The target is protein Veg from Clostridia: MIKPTKNIADIKQMVKACSYKHVAVRVNLGRNKILSYSGVLSGIYPALFTVKPDDTDFLGKTAYSYSDVLCGSVKIKQIQ

The starting binder is a nanobody: QVQLVESGGGLVQAGGSLRLSCGASGTTEIPYKMGWYRQASGKQRELVASILVVGFEDYADSVKGRFTISRDNAKNTVYLQMNSLKPEDTAVYYCKASLRLHGRAYKYWGQGTQVTVSS

Backbone model:
């Protein structure tokens, strides 16, 4: 059996470690569309987490599932 | 006080290339975001490209595949490589940097550098 490099529990732990920290977010929207922004990881919930954007006029999606991170559609890095 | 200084603008023929540079001085903090905006005569200022300190990039649709943003965090400098230039790229290009100081976010603008693309 090929062991996965990451799983949902690992992703939840990583996101929890970034709680209330300044983060960079990259979202693959499909069809060669990539969106990147920075913000504060503002909420952690059982099925999803939220980011409050630094830019108050940001209009994109700011809530993501842990599966989005696992599959690579969303990438989160701590800024600091 | 934080200052941004753009360089590298000029006159170039359509299909040509230019490289813009913008250095940030007056702070020891690395900007969490740097970017380029442009304003053509009679139009609103628009985002061209931005790059986060972690290396994540964002581009306007009109420049994807032709422009490349990069940064050197040690020099607090952002670059914009502009290839396959079109007359529609003619504008004043402004550098922007976003910093956090004592938990507060501050945004700074450069004075702008003119880019003119002749047909």
């Amino acid at each position: 059996m090929i062991k996965p490099t990451k799983n949902i529990a690992d992703i939840k732990q990583m996101v929890k470690a970034c709680s209330y920290k300044h983060v960079a977010v990259r979202v693959n929207l499909g069809r060669n569309k990539i969106l990147s922004y920075s913000g504060v990881l503002s909420g952690i919930y059982p099925a999803l987490f939220t980011v409050k954007p630094d830019d108050t006029d940001f209009l994109g999606k700011t809530a993501y599932s842990y599966s989005d991170v696992l599959c690579g559609s969303v990438k989160i890095k701590q800024i600091q | 006080q934080v200052q941004l200084v753009e360089s590298g603008g000029g006159l170039v023929q359509a299909g040509g290339s230019l490289r813009l540079s913008c250095g940030a001085s007056g702070t020891t903090e690395i900007p969490y975001k740097m970017g380029w905006y442009r304003q053509a005569s009679g139009k609103q200022r628009e985002l061209v490209a931005s790059i986060l300190v972690v290396g994540f990039e964002d581009y306007a649709d009109s420049v994807k595949g032709r422009f490349t943003i990069s940064r050197d965090n040690a020099k607090n400098t952002v670059y914009l490589q502009m290839n396959s230039l079109k007359p529609e790229d003619t504008a004043v290009y402004y550098c922007k940097a976003s910093l956090r100081l004592h938990g507060r976010a501050y945004k700074y603008w450069g004075q702008g550098t003119q880019v003119t693309v002749s047909s």

The site lies mostly on the target's β-strands. In the starting model, the binder's CDR2 loop covers the small target residue A24 and its neighbours, including R26, Y37, K75 and K77. CDR1 and CDR3 meet target H22 and the acidic loop residue D54. Numbering is sequential along each chain and follows no antibody scheme. All structures and outcomes here come from prediction, not from measurement.

## Variant 1

What happens when the starting nanobody takes F56L and D58N in CDR2, plus R100F in CDR3?

It ranks far worse and is set aside. Binder F56 originally lies against target A24, V25, R26, K75 and K77, while binder R100 rests on target H22 and forms a salt bridge with target D54. Binder D58 only grazes the site. The variant has no reliable pose, so the lost ring and lost positive charge are both suspects.

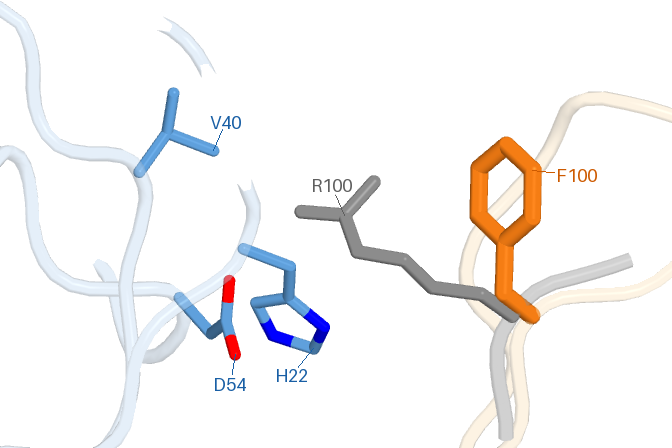
R100F is overlaid on the earlier pose near target H22, V40 and D54, with the old side chain gray, the new one orange and target residues blue. Dashes in these pictures mark polar contacts in a single prediction; the text goes by what most predictions agree on, which may be fewer bonds.

## Variant 2

How do the adjacent CDR2 substitutions G55L and F56M fare?

They are predicted to impair binding severely, and no dependable pose emerges. Binder G55 has no stable target contact, but glycine permits backbone shapes that leucine resists. Methionine also replaces the flat ring of binder F56 with a flexible chain. Either could be responsible.

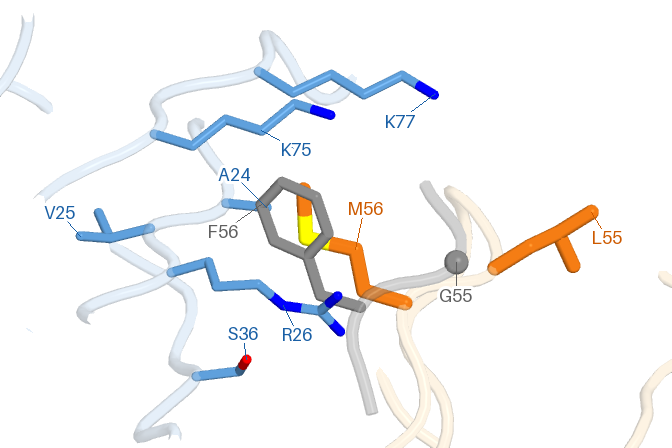
F56M and G55L are shown with target A24, V25, R26, S36, K75 and K77.

## Variant 3

What follows from Y32M in CDR1 with V54A and E57T in CDR2?

The variant comes out far behind and cannot be placed with confidence. Beforehand, binder Y32 touches target H22, S38, D54 and I79, binder V54 meets target A24 and K77, and the backbone of binder E57 hydrogen-bonds to target S36. Smaller side chains may remove useful packing, though none is tested separately. The starting nanobody remains the working design.

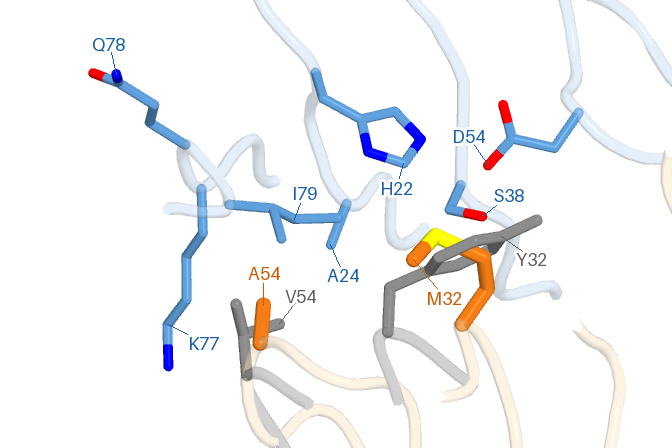
Y32M and V54A appear among target H22, A24, S38, D54, K77, Q78 and I79.

## Variant 4

Does K107H in CDR3 change the prediction?

The rank stays about level, and the variant is not adopted. Lysine and histidine both merely brush target D55, which suggests that a full positive charge matters little at this edge.

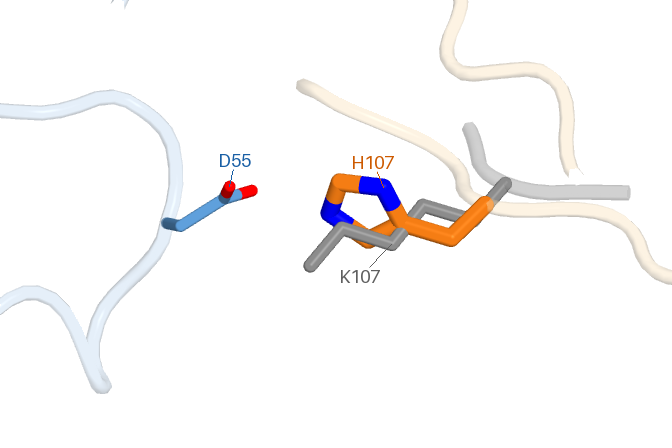
K107H is shown beside target D55.

## Variant 5

Where does the combination of T28S in CDR1, L52Y in CDR2 and K107H rank?

It ranks higher and becomes the working design. Binder Y52 keeps leucine's contacts with target A24, Y37 and S38 and extends to S36. New hydrogen bonds join the binder V54 backbone to target K77, the binder E57 backbone to target R26, and binder D58 to target S36, although binder Y32, V53 and V54 lose some packing.

A broad ring lying across the strand is the likeliest cause, since binder positions 28 and 107 hardly engage the target, but L52Y is not isolated.

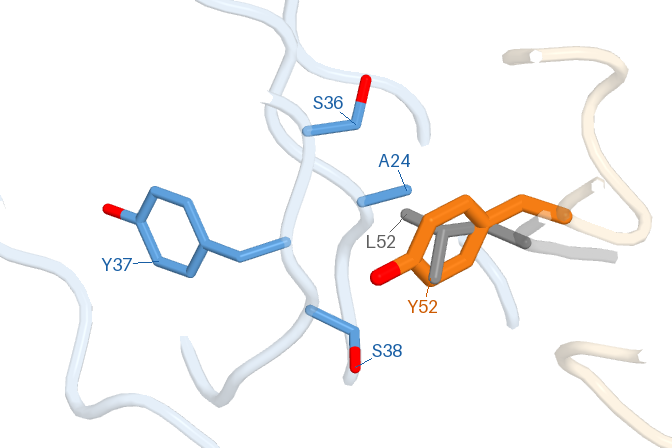
L52Y is shown against target A24, S36, Y37 and S38.

## Variant 6

How does the working design respond to Y52W, V54I and F56Y, all in CDR2?

The modelled interaction gets much weaker, with no trustworthy pose. Each substitution enlarges a side chain already in contact: binder Y52 along target S36 to S38, binder V54 on target K77 and I79, and binder F56 around target V25. Crowding is plausible, but its source is unresolved.

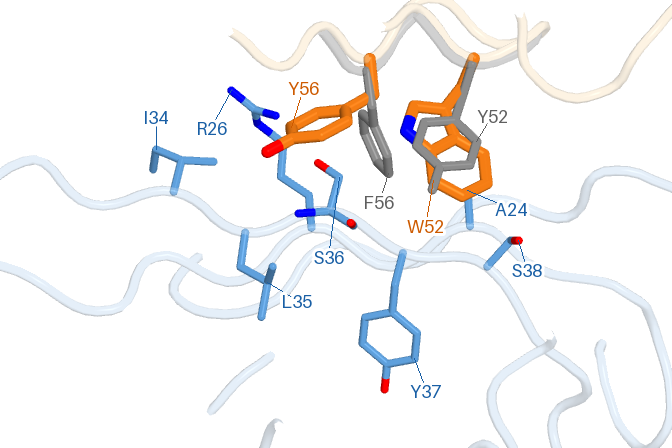
F56Y and Y52W are overlaid on the earlier pose beside target A24, R26 and I34 through S38.

## Variant 7

What does F56D do on its own?

It is predicted to impair binding greatly, leaving no convincing pose. Aspartate might seem a match for the positive target residues R26, K75 and K77. Their side chains also have long hydrocarbon stretches, however, which with target A24 and V25 probably offer a surface better suited to a nonpolar ring.

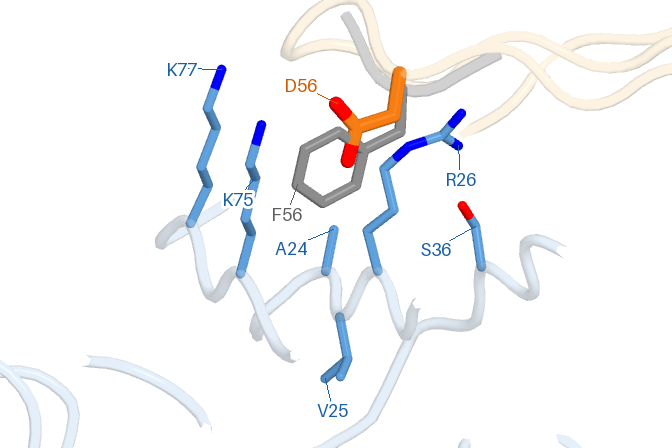
F56D is overlaid on the earlier pose among target A24, V25, R26, S36, K75 and K77.

## Variant 8

What is the effect of pairing Y52G with R100K?

The pair ranks far lower, and its placement is uncertain. Glycine removes the ring covering target A24 and S36 to S38. Lysine keeps the charge that faced target D54 but lacks arginine's reach and flat end group. The two effects cannot be separated here.

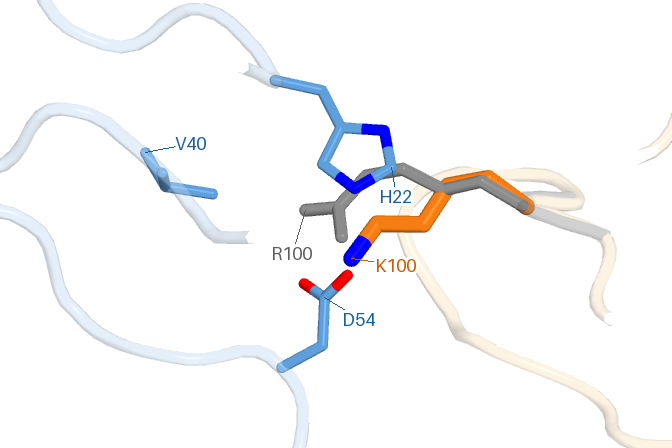
R100K is overlaid on the earlier pose near target H22, V40 and D54.

## Variant 9

How does Y52W fare alone?

It roughly ties with the working design, so tyrosine stays. Tryptophan covers the same target residues, A24, S36, Y37 and S38, while binder D58 loses its packing against target S36. The position evidently accepts a larger ring, so the drop in variant 6 probably involves V54I, F56Y or the combination.

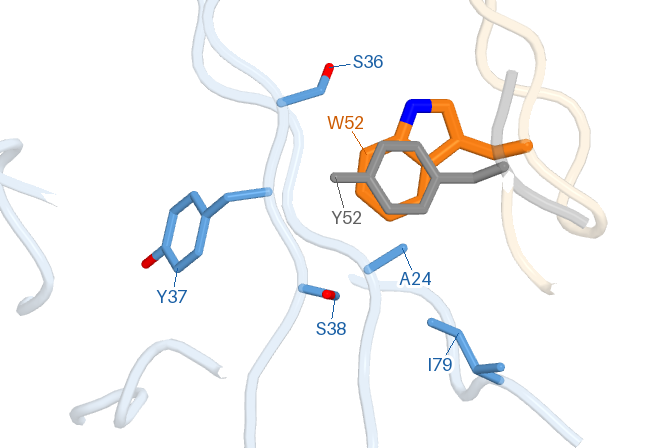
Y52W is shown with target A24, S36, Y37, S38 and I79.

## Variant 10

What comes of D58S in CDR2?

The modelled interaction gets weaker. Binder D58 forms a salt bridge with target R26 and both touches and hydrogen-bonds to target S36, whereas serine scarcely reaches S36. The backbone bond from binder E57 to target R26 also disappears. A new bond from binder Y52 to the target S38 backbone apparently does not compensate.

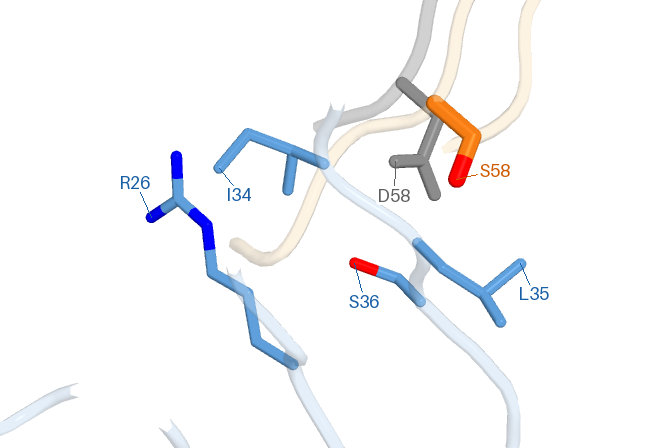
D58S appears beside target R26, I34, L35 and S36.

## Variant 11

How do Y32W in CDR1 and F56M in CDR2 perform together?

They fall far behind in the prediction, without a reliable pose. Tryptophan may fit poorly where binder Y32 meets target H22, S38 and I79, or methionine may not replace the packing of binder F56. F56M also features in variant 2, but again with a partner.

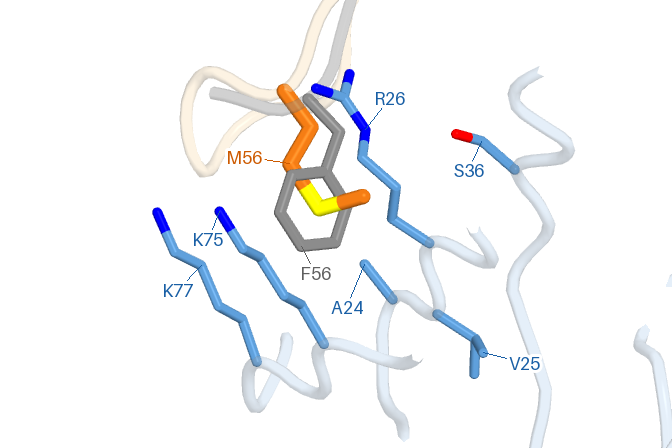
F56M is shown among target A24, V25, R26, S36, K75 and K77.

## Variant 12

What happens with E57K and D58N in CDR2?

They are predicted to improve binding, and both enter the working design. The backbone of binder residue 57 switches its hydrogen bond from target R26 to target S36. Binder N58 gives up the salt bridge to target R26 and bonds to the target S36 backbone. Elsewhere, binder Y32 loses contact with target S38, and binder V54 its bond to target K77.

Unlike aspartate, asparagine can donate a side-chain hydrogen bond, which may suit this strand, but neither substitution can take sole credit.

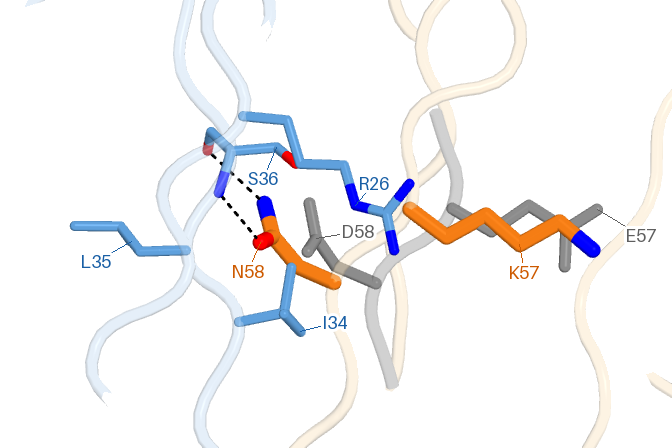
D58N and E57K are shown near target R26, I34, L35 and S36.

## Variant 13

Where does F56V place the design?

It ranks far worse, and the model finds no settled pose. Valine is nonpolar but short and branched, and probably cannot span the target patch from A24 to K77 as phenylalanine does. Hydrophobicity alone appears insufficient.

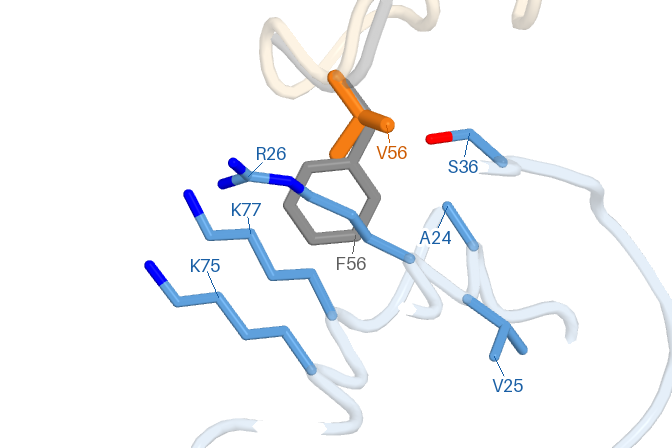
F56V is overlaid on the earlier pose with target A24, V25, R26, S36, K75 and K77.

## Variant 14

What results from N58D together with R100K?

The modelled interaction gets much weaker. Binder K100 still touches target H22 and pairs with target D54, and binder D58 still bonds to target S36, though no longer to its backbone. Binder K57 loses its backbone bond to target S36, while binder V54 regains one to target K77. These modest shifts do not explain so large a drop.

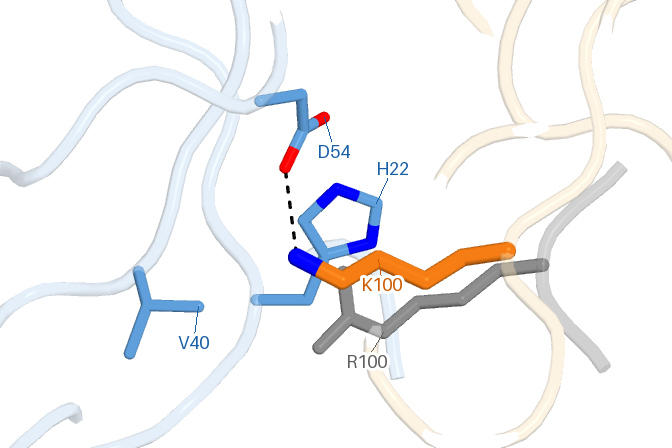
R100K is shown with target H22, V40 and D54.

## Variant 15

How does R100L in CDR3 fare by itself?

It comes out far behind. Leucine keeps contact with target H22 and reaches target Q80, but cannot form the salt bridge to target D54. Nonpolar packing seems a poor substitute for arginine's charged, hydrogen-bonding tip beside this acidic loop.

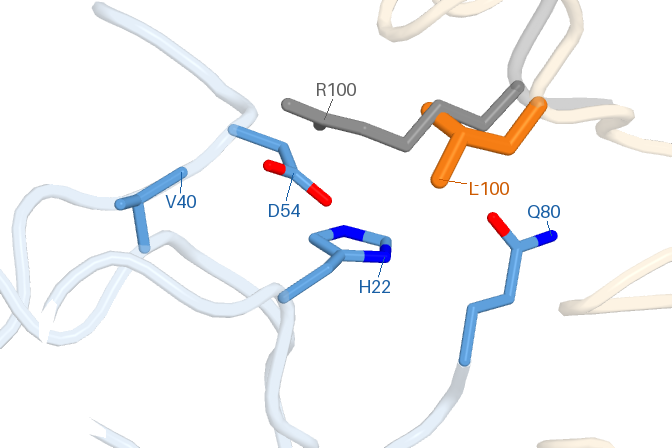
R100L appears near target H22, V40, D54 and Q80.

## Variant 16

What does A105N in CDR3 do?

It ranks better and joins the working design. Alanine has no lasting target contact, whereas asparagine hydrogen-bonds to target D54. Its amide is a natural donor for a carboxylate, so the gain probably comes from giving an idle position a polar partner.

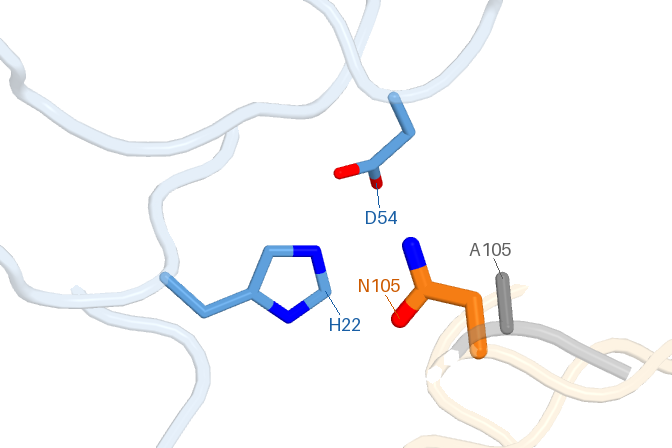
A105N is shown with target H22 and D54.

## Variant 17

Does V53M in CDR2 alter the ranking?

Predicted binding is essentially unchanged, and valine stays. Methionine settles against target I79, which valine only skims. The extra contact may be offset by the cost of ordering a flexible side chain.

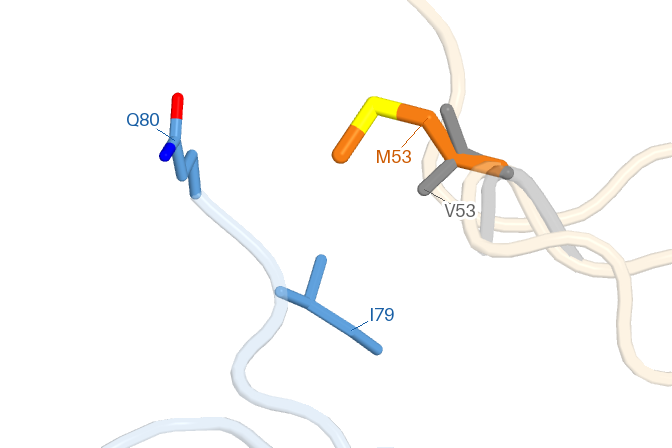
V53M is shown beside target I79 and Q80.

## Variant 18

With binder N105 in place, what is the effect of R100S?

The variant ranks far lower. In the working design, binder R100 lies against target H22 and no longer shows a steady salt bridge. With serine the pose shifts, so that this residue meets target Y37 and binder V54 leaves target I79. Arginine's length and packing may therefore help orient the nanobody, beyond any role for its charge.

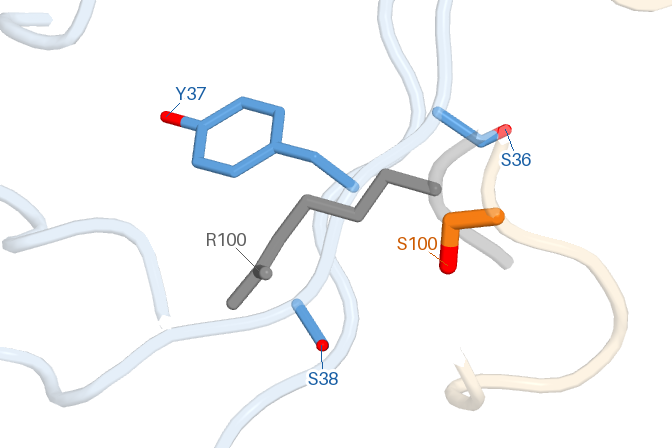
R100S is shown near target S36, Y37 and S38, with the old binder overlaid on the new pose.

## The resulting design

The best design is variant 16, which carries T28S, L52Y, E57K, D58N, A105N and K107H. It ranks far higher than the start, and its interface is predicted with confidence.

Its sequence is: QVQLVESGGGLVQAGGSLRLSCGASGTSEIPYKMGWYRQASGKQRELVASIYVVGFKNYADSVKGRFTISRDNAKNTVYLQMNSLKPEDTAVYYCKASLRLHGRNYHYWGQGTQVTVSS

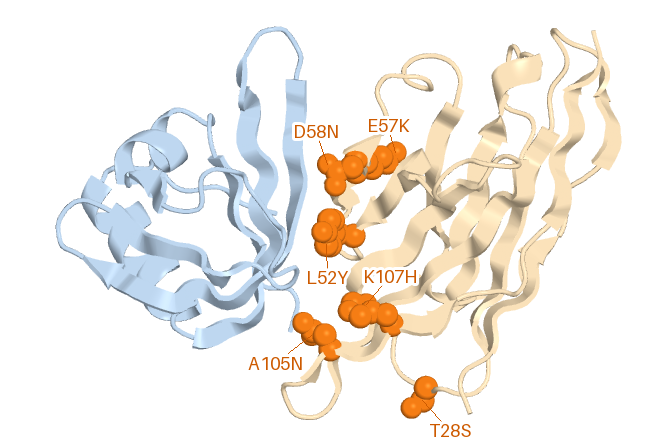
The whole final complex is shown with the target pale blue, the binder pale orange and side chains that differ from the start as orange spheres.

## What this target wants from a binder

The predictions favor aromatic CDR2 side chains across the target's strands. Binder F56 covers target A24, V25, R26, K75 and K77, and every variant replacing it ranks far lower, including aspartate and valine alone. At binder position 52, tyrosine and tryptophan serve about equally along target S36 to S38. Binder Y32 and V54 add packing around target I79, though neither is tested alone.

The favored polar contacts come from asparagines: binder N58, introduced together with K57, bonds to the target S36 backbone, and binder N105 bonds to target D54. Beside target H22, the predictions favor keeping arginine at binder position 100.

They argue against leucine or serine in place of that arginine, serine at binder position 58, and enlarging several contacting CDR2 residues at once. Lysine at binder position 100 is also doubtful, although it appears only in combinations. Opposite charge or an extra contact does not by itself improve predicted binding, as F56D and V53M show.